User: The target is subtilisin-chymotrypsin inhibitor-2A, from grasses: MSSVEKKPEGVNTGAGDRHNLKTEWPELVGKSVEEAKKVILQDKPEAQIIVLPVGTIVTMEYRIDRVRLFVDKLDNIAQVPRVG

The starting antibody Fv, numbered sequentially along each chain, is: VH: EVQLVESGAEVKKPGASVKVSCKASGYTFTKYDIHWVRQAPGQRLEWMGWIDPDTGATKYSQKFQDRVTITRDTSASTAYMELSSLRSEDTAIYYCARERNRYDDSGRYVYPGPLDYWGQGTLVTVSS VL: QSALTQPASVSGSPGQSITISCTGTSSDIGLNNFVSWFQQHPGKAPKLMLYDVSKRPSGVSSRFSGSKSGNTASLTISGLQAEDEADYYCSSLARSYRWVFGGGTKLTVL

Co-folded model of the target and the binder:
Amino acid sequence: MSSVEKKPEGVNTGAGDRHNLKTEWPELVGKSVEEAKKVILQDKPEAQIIVLPVGTIVTMEYRIDRVRLFVDKLDNIAQVPRVG
Amino acid sequence: EVQLVESGAEVKKPGASVKVSCKASGYTFTKYDIHWVRQAPGQRLEWMGWIDPDTGATKYSQKFQDRVTITRDTSASTAYMELSSLRSEDTAIYYCARERNRYDDSGRYVYPGPLDYWGQGTLVTVSS
Amino acid sequence: QSALTQPASVSGSPGQSITISCTGTSSDIGLNNFVSWFQQHPGKAPKLMLYDVSKRPSGVSSRFSGSKSGNTASLTISGLQAEDEADYYCSSLARSYRWVFGGGTKLTVL
């Protein structure tokens, strides 16, 4: 299973960028913020991670480097994290 | 009907601690957070912290975090607030209030709710 | 941690409408919809009048309404009655699941 090329775009962290443009992390729902930050930064080293309570109103401005984490009161991920 | 009944008034000297209880009835105690809010005479309401009765997790106001401890006893459906190193400025009525927590389809808490039911208040007087 | 700002007092005559403001920051008022309003008569515990900016709990008169614009939430009481004379507090969710109250507004009905 030669690395499937789908995922390895991240392999190219120093140069890439294209790659695969992973823009959401459904697997992180229910995980802690600490664990989620680790996974996101592994997949997207340039990510600017912003932690917000669920229900926070956000602008429609899209930023390719930003990943918002909407958390519950125990700091667990409550919604699928997405770039934007 | 939802009720929160607090313990009786307390008189304390500076430097002592006080522990106020809040007994809940009429609902499933572990499903709704309990908040503590105080009000000095003639002054505003001041949020002190909350407890999730199911997990025991707490969050405190930065002003009180060094002196307040909120706990619960699930078998007694009772929350407690303990304030240590009392000063005269701590003279106030201490309220417990229930948050109407909101949950998603899988039963997970995802939305904060209002403080919909309040205890009758406990007067704590700190005097030398 | 910082308090929400309310006027210290407002007044109105029976039958009139009055509005009480509650101003905070983007993080406690502007960017969430978890504003509540409480009525407190002397010697009594606060009573929830509005939540989620504009929603009324069962049993609260439709004379009480709420709105929000920018960093300011507002409580409007129409058809003012003598029993509306009380202290009114706003509250909202602040950062990190901490809560904050306004300083309170004394409403006098003339």
């Amino acid at each position: 299973m030669s690395s499937v090329e789908k995922k390895p775009e991240g392999v190219n962290t120093g140069a890439g960028d294209r790659h695969n443009l992973k823009t959401e992390w459904p697997e992180l729902v229910g995980k802690s913020v600490e664990e989620a930050k680790k996974v996101i930064l592994q997949d997207k080293p340039e990510a600017q991670i912003i932690v917000l309570p669920v229900g926070t109103i956000v602008t429609m401005e899209y930023r390719i480097d930003r990943v918002r984490l909407f958390v519950d009161k125990l700091d667990n991920i409550a919604q699928v994290p997405r770039v934007g | 009907e939802v009720q929160l009944v607090e313990s009786g008034a307390e008189v304390k000297k500076p430097g002592a601690s006080v522990k106020v209880s809040c007994k809940a009835s009429g609902y499933t105690f572990t499903k709704y957070d309990i908040h503590w809010v105080r009000q000095a005479p003639g002054q505003r309401l001041e949020w002190m912290g909350w407890i999730d009765p199911d997990t025991g997790a707490t969050k405190y106001s930065q002003k009180f975090q060094d002196r307040v401890t909120i706990t619960r006893d699930t078998s007694a459906s009772t929350a407690y607030m303990e304030l240590s190193s009392l000063r005269s400025e701590d003279t106030a009525i201490y309220y417990c209030a229930r948050e109407r927590n909101r949950y998603d389809d899988s039963g997970r808490y995802v939305y904060p709710g209002p403080l919909d039911y309040w205890g009758q208040g406990t007067l704590v007087t700190v005097s030398s | 941690q910082s308090a929400l700002t309310q006027p210290a007092s407002v007044s109105g005559s029976p039958g009139q409408s009055i509005t009480i403001s509650c101003t905070g920051t983007s993080s406690d008022i502007g960017l969430n919809n978890f504003v509540s309003w409480f009525q407190q008569h002397p010697g009594k515990a606060p009573k929830l009048m509005l939540y989620d900016v504009s929603k009324r709990p069962s049993g609260v008169s439709s004379r009480f309404s709420g709105s929000k614009s920018g960093n300011t939430a507002s409580l409007t009481i129409s058809g003012l009655q003598a029993e509306d004379e009380a202290d009114y507090y706003c509250s909202s969710l602040a950062r990190s699941y901490r809560w904050v109250f306004g300083g309170g507004t004394k409403l006098t009905v003339l």

Reply: All structures and binding outcomes here are computed estimates, and none has been measured.

User: Does mutating heavy alanine 57 to valine improve, impair or maintain binding?

Reply: It likely maintains it, so the starting design remains the running best. In CDR-H2, heavy Ala57 only grazes target Leu74. The larger valine packs against that leucine, but with no clear predicted benefit.

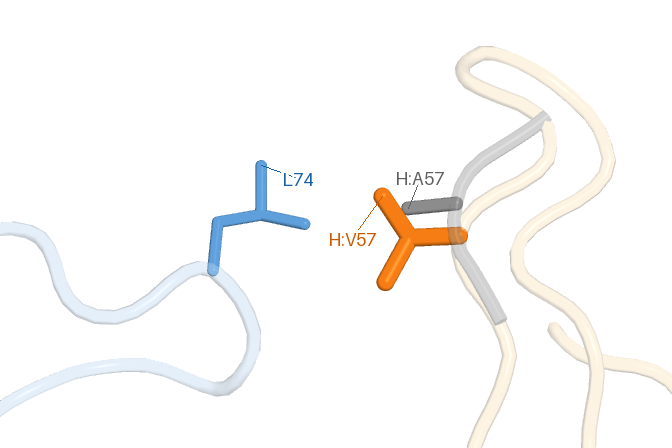
Heavy alanine 57 to valine beside target Leu74, with the old side chain gray, the new one orange and the target blue. Only one of the repeated predictions is pictured each time, with dashes for its possible hydrogen bonds; the text goes by what most predictions agree on, which may be fewer bonds.

User: Is the heavy tyrosine 109 to asparagine mutant predicted to bind more strongly?

Reply: No, it is predicted to bind more weakly. Heavy Tyr109, in CDR-H3, rests against target Lys73, and a small amide probably cannot replace the ring's packing surface. The mutant cannot be placed reliably on the target.

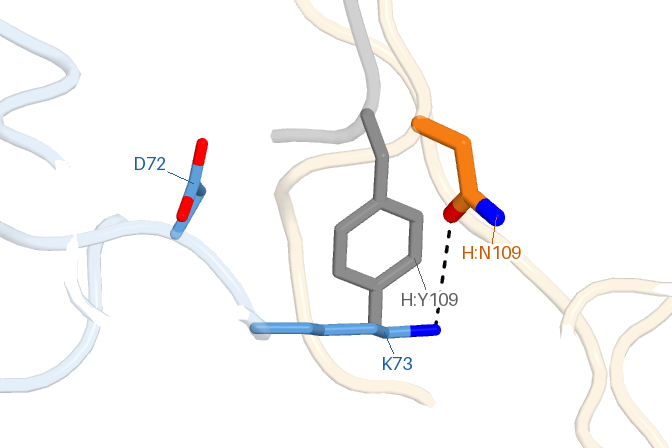
Heavy tyrosine 109 to asparagine, with target Asp72 and Lys73.

User: Classify light asparagine 33 to aspartate, phenylalanine 34 to tyrosine and tyrosine 97 to arginine together: enhancing, neutral or detrimental?

Reply: Detrimental, by prediction. In CDR-L1, light Asn33 brushes target Ile57 and light Phe34 covers target Gly55. In CDR-L3, light Tyr97 lies against target Pro53, Asp72 and Lys73 and hydrogen-bonds to the backbone of target Val71. Losing that tyrosine may cost most, though the new contacts are uncertain.

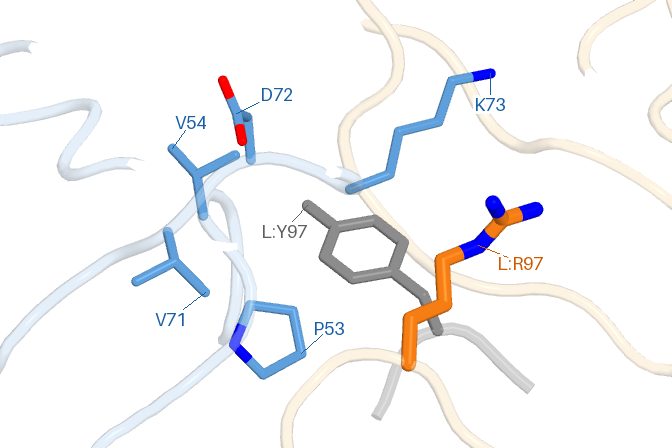
Light tyrosine 97 to arginine, with target Pro53 and Val71 to Lys73.

User: How would light leucine 31 to tryptophan, asparagine 32 to phenylalanine and tyrosine 97 to phenylalanine change the interaction?

Reply: They are expected to weaken it. Light Leu31 shares a backbone hydrogen bond with target Ile57, and light Asn32 skims target Gly55 and Ile57. Light Phe97 keeps a ring but lacks the hydrogen-bonding hydroxyl. With no dependable pose, no single mutation can be blamed.

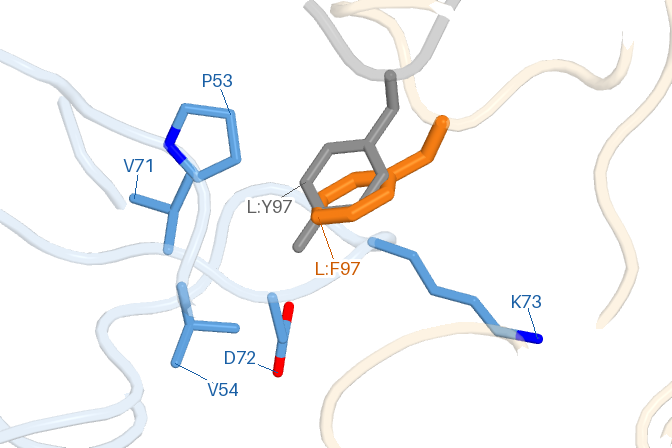
Light tyrosine 97 to phenylalanine, with target Pro53 and Val71 to Lys73.

User: Estimate the effect of heavy arginine 108 to isoleucine, heavy tyrosine 111 to tryptophan and light leucine 31 to histidine.

Reply: They likely impair binding. In CDR-H3, heavy Arg108 lightly touches target Val29 and Asp72, while heavy Tyr111 leans on target Val54. Tryptophan might crowd that spot, or histidine might disturb the backbone bond to target Ile57, but the mutant's placement is unresolved.

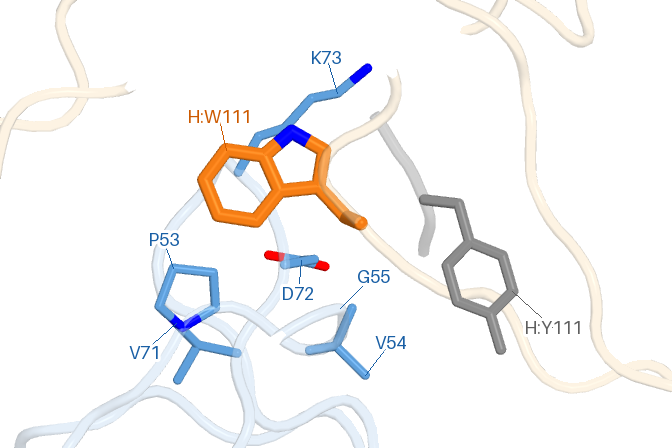
Heavy tyrosine 111 to tryptophan, with target Pro53 to Gly55 and Val71 to Lys73.

User: Is a mutant with heavy aspartate 33 to alanine, tyrosine 109 to leucine and valine 110 to arginine predicted to bind more strongly?

Reply: No, it appears comparable and is not kept. Target Lys73 loses its salt bridges to heavy Asp33, in CDR-H1, and heavy Asp52, but gains one to heavy Glu99. Heavy Leu109 packs against target Val54, Ala78 and Gln79 instead of the lysine, while heavy position 110 still only grazes target Val54. These gains and losses may cancel.

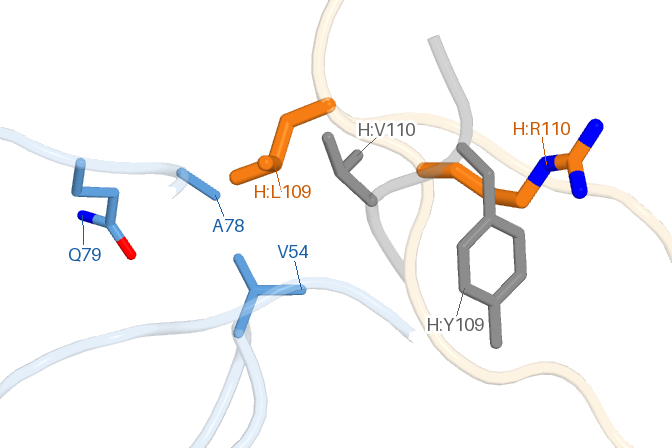
Heavy tyrosine 109 to leucine and valine 110 to arginine near target Val54, Ala78 and Gln79, with the old binder laid onto the new pose.

User: Classify heavy threonine 55 to tyrosine, heavy arginine 108 to glutamine and light phenylalanine 34 to leucine.

Reply: Predicted detrimental. Heavy Thr55 has only marginal contact with target Leu74, as heavy Arg108 does with target Val29 and Asp72. Leucine may cover target Gly55 less well than a flat ring, although there is no trustworthy pose to confirm this.

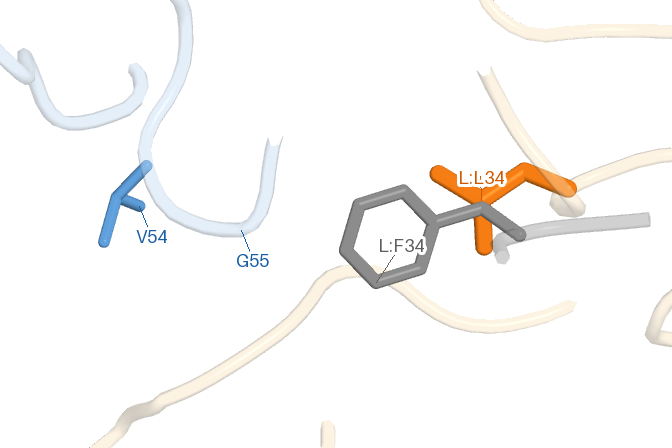
Light phenylalanine 34 to leucine, with target Val54 and Gly55.

User: How would light leucine 31 to isoleucine and phenylalanine 34 to asparagine change the interaction?

Reply: They would likely weaken it. The new arrangement is uncertain, but beta-branched isoleucine could strain the backbone pairing with target Ile57, and asparagine removes the aromatic cover over target Gly55.

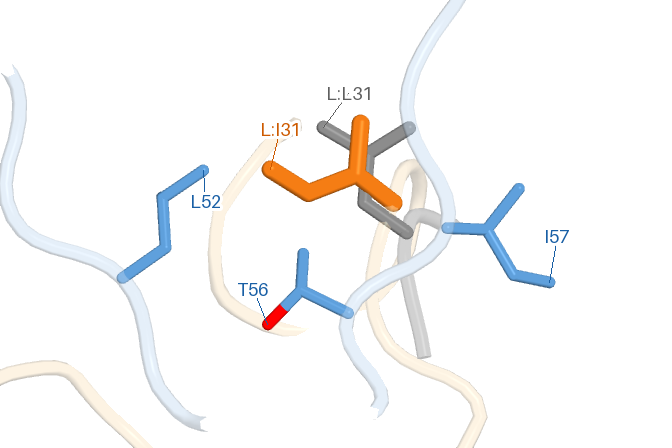
Light leucine 31 to isoleucine, with target Leu52, Thr56 and Ile57.

User: Estimate the effect of heavy aspartate 33 to serine, heavy tyrosine 109 to arginine and light tyrosine 97 to aspartate.

Reply: They likely impair binding severely. All three original residues contact target Lys73, so stripping away a salt bridge and two rings plausibly dismantles its pocket. No convincing pose emerges.

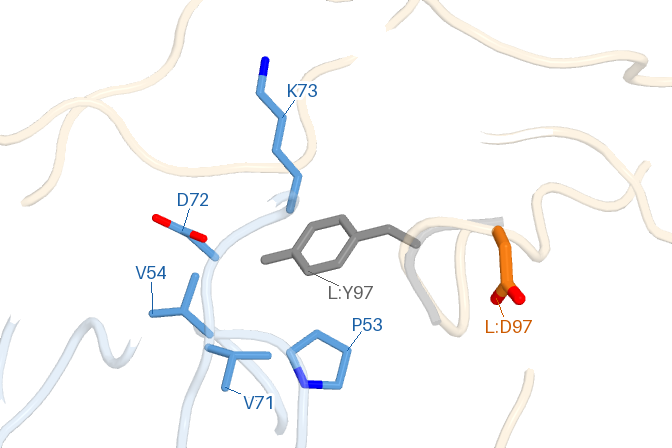
Light tyrosine 97 to aspartate, laid onto the earlier pose, with target Pro53 and Val71 to Lys73.

User: Do heavy aspartate 33 to arginine, light leucine 31 to phenylalanine and light tyrosine 97 to serine give stronger predicted binding?

Reply: No, predicted binding is far weaker. Arginine may repel target Lys73 where aspartate attracted it, and serine is probably too short to reach the tyrosine's partners. The new contacts, including any backbone bond to target Ile57, cannot be established.

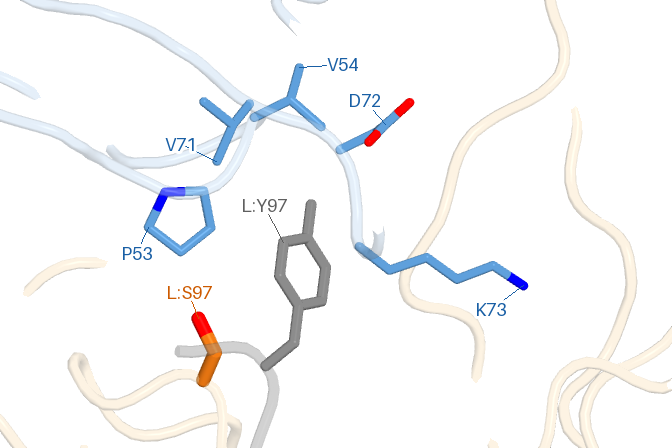
Light tyrosine 97 to serine, laid onto the earlier pose, with target Pro53 and Val71 to Lys73.

User: Classify light glycine 30 to arginine with light tyrosine 97 to arginine.

Reply: Detrimental in the model. Light Gly30 just reaches target Ile57, and neither arginine can be positioned with confidence. Although target Asp72 is near light position 97, a positive charge seems a poor substitute for the ring.

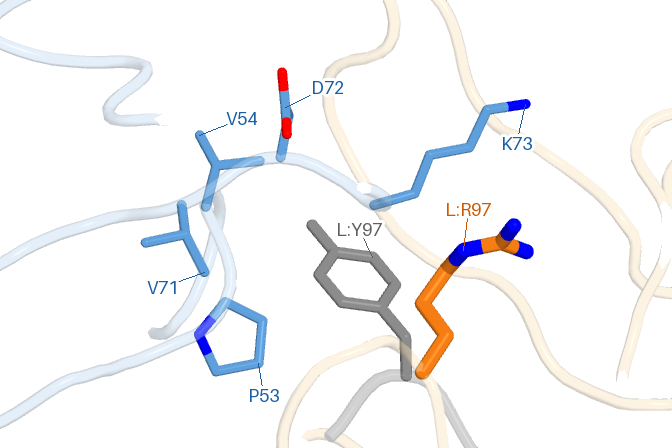
Light tyrosine 97 to arginine, with target Pro53 and Val71 to Lys73.

User: How would heavy aspartate 33 to threonine change the interaction?

Reply: It is predicted to strengthen it, and this mutant becomes the running best. Heavy Thr33 hydrogen-bonds to target Lys73 in place of the old salt bridge, and the lysine leaves heavy Asp52 to pair with heavy Glu99. The earlier mutant containing heavy Ala33 makes the same switch without a gain, so threonine's hydrogen bond may be the difference.

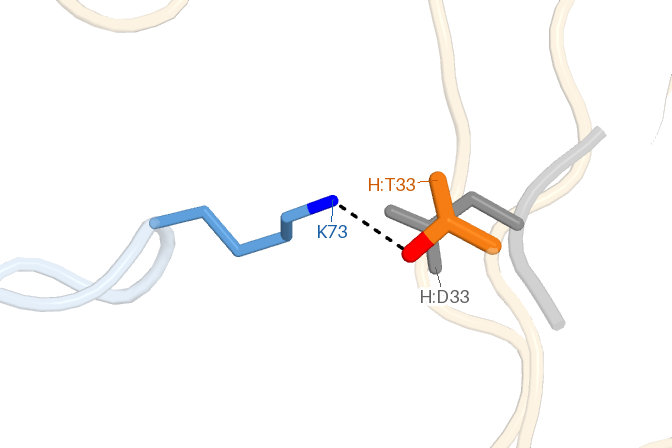
Heavy aspartate 33 to threonine, with target Lys73.

User: Estimate the effect of heavy aspartate 54 to glycine and light asparagine 32 to phenylalanine.

Reply: They likely improve binding, and both join the running best. Where light Asn32 only brushes target Ile57, phenylalanine spreads over target Pro53, Gly55 and Thr56, though light Tyr97 loses packing against target Val71. Heavy position 54 has no stable contact either way. The added ring is the likelier cause, but it is never tested alone.

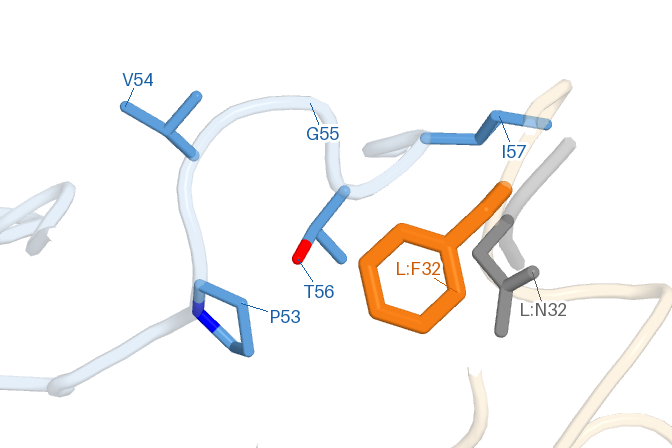
Light asparagine 32 to phenylalanine, with target Pro53 to Ile57.

User: Is a mutant with heavy threonine 33 to glycine, arginine 108 to glutamine and tyrosine 111 to glutamine predicted to bind more strongly?

Reply: No, it is predicted to bind far more weakly. Glycine loses the hydrogen bond to target Lys73. Heavy Arg108 now packs against target Val29, which glutamine merely grazes, while heavy position 111 skims target Val54 either way. Heavy Asp52 and Tyr109 also lose packing, and these losses apparently outweigh heavy Ala57 settling against target Leu74.

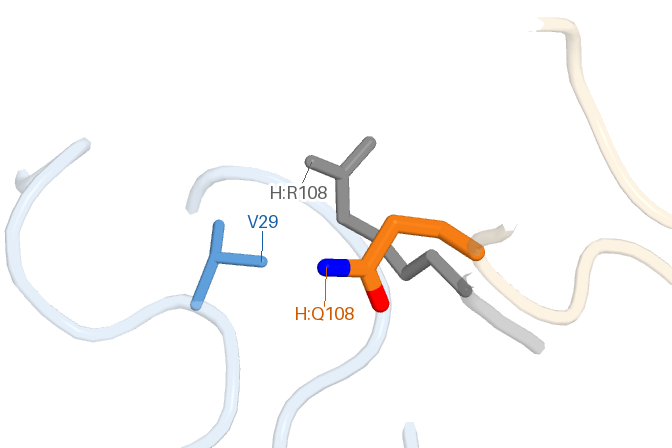
Heavy arginine 108 to glutamine, with target Val29.

User: Classify heavy arginine 108 to threonine with light serine 96 to phenylalanine.

Reply: Strongly detrimental, by prediction. Threonine loses the contact with target Val29, and light position 96 engages nothing consistently before or after. This suggests that arginine's long side chain supplies useful packing.

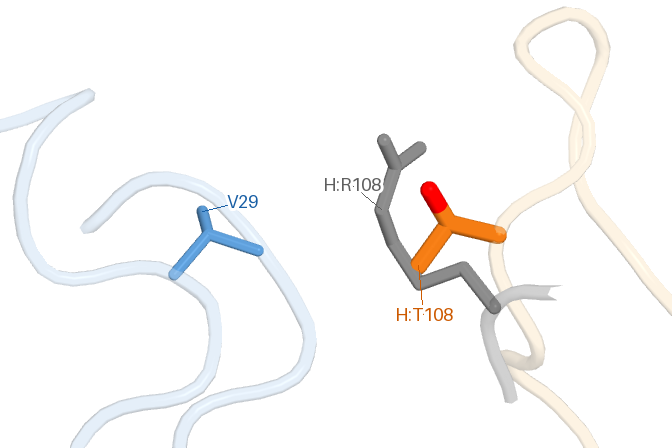
Heavy arginine 108 to threonine, with target Val29.

User: How would heavy alanine 57 to valine, light arginine 95 to glycine and light serine 96 to phenylalanine change the interaction?

Reply: They are expected to strengthen it, and all three enter the running best. Light Phe96 now nestles against target Val51, Leu52, Pro53 and Val71, a hydrophobic patch the serine leaves unused. Light Gly95 only edges up to target Pro53, but may let the loop bring the ring into place. Heavy Val57, neutral alone earlier, packs against target Leu74, and heavy Tyr109 regains target Lys73.

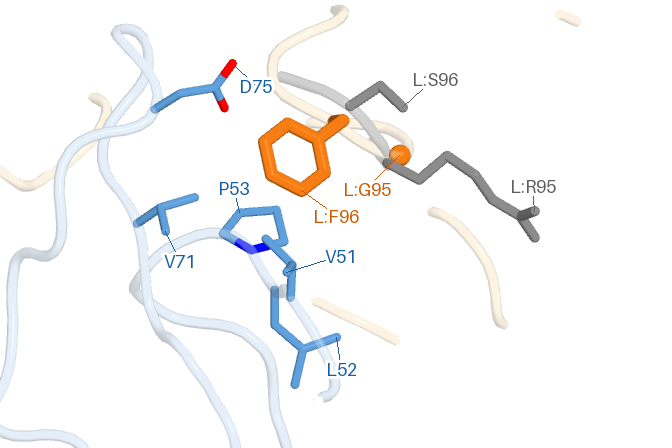
Light serine 96 to phenylalanine and arginine 95 to glycine, with target Val51 to Pro53, Val71 and Asp75.

User: Estimate the effect of heavy tyrosine 111 to methionine and light tyrosine 97 to asparagine.

Reply: They likely impair binding severely. Asparagine keeps neither the tyrosine's broad packing nor its hydrogen bonds to the backbone of target Val54 and Val71, and methionine scarcely reaches target Val54. Light Leu31 and Phe96 also lose some packing, suggesting a wider loosening.

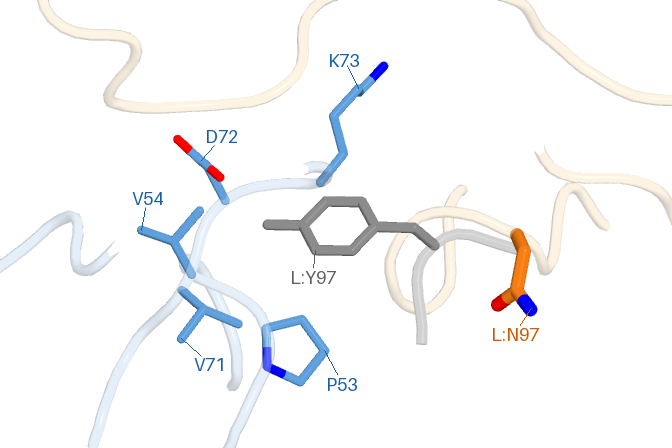
Light tyrosine 97 to asparagine, with target Pro53, Val54 and Val71 to Lys73.

User: Do light glycine 30 to serine and phenylalanine 32 to arginine give stronger predicted binding?

Reply: No, predicted binding is weaker. Serine, like glycine, just brushes target Ile57. Arginine only skims target Pro53 and Gly55 to Ile57, and light Leu31 loses its packing against target Thr56. This stretch seems to prefer a flat ring to a flexible, charged chain.

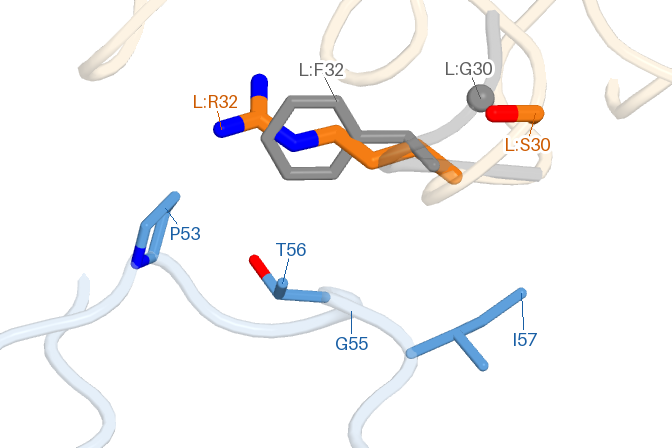
Light phenylalanine 32 to arginine and glycine 30 to serine, with target Pro53 and Gly55 to Ile57.

User: Which design is best overall?

Reply: The one carrying heavy Thr33, Gly54 and Val57 with light Phe32, Gly95 and Phe96. It is predicted to bind far better than the start, with moderate confidence in its interface: VH: EVQLVESGAEVKKPGASVKVSCKASGYTFTKYTIHWVRQAPGQRLEWMGWIDPGTGVTKYSQKFQDRVTITRDTSASTAYMELSSLRSEDTAIYYCARERNRYDDSGRYVYPGPLDYWGQGTLVTVSS VL: QSALTQPASVSGSPGQSITISCTGTSSDIGLFNFVSWFQQHPGKAPKLMLYDVSKRPSGVSSRFSGSKSGNTASLTISGLQAEDEADYYCSSLAGFYRWVFGGGTKLTVL

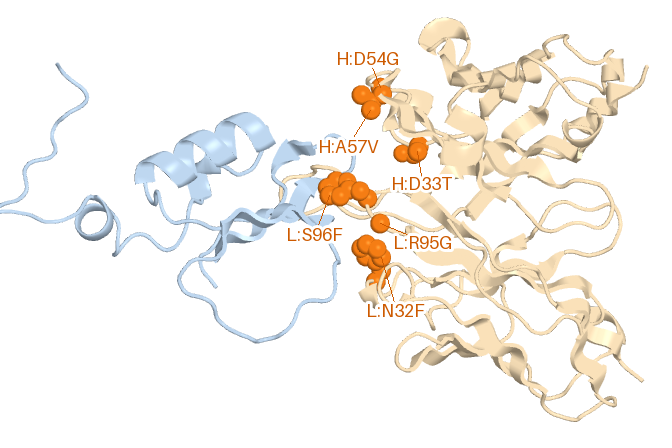
The final complex, with the target pale blue, the binder pale orange and the mutated side chains as orange spheres.

User: What does this target want from a binder?

Reply: The predictions favor aromatic cover from the light chain: Phe96 on target Val51 to Pro53 and Val71, Phe32 and Phe34 around target Gly55, and Tyr97 both packing and hydrogen-bonding to the target backbone. Light Phe96 may need Gly95 beside it, while light Leu31 pairs its backbone with target Ile57.

On the heavy chain, they favor surrounding target Lys73 with a hydroxyl from Thr33, a negative charge from Glu99 and rings from Trp50 and Tyr109. Heavy Arg108 and Tyr111 add packing against target Val29 and Val54, respectively.

They disfavor trading these rings for small polar or charged residues, or shortening heavy Arg108. Every mutant replacing light Tyr97, Leu31 or Phe34 also fares worse, although always alongside other mutations, so the individual costs remain inferences.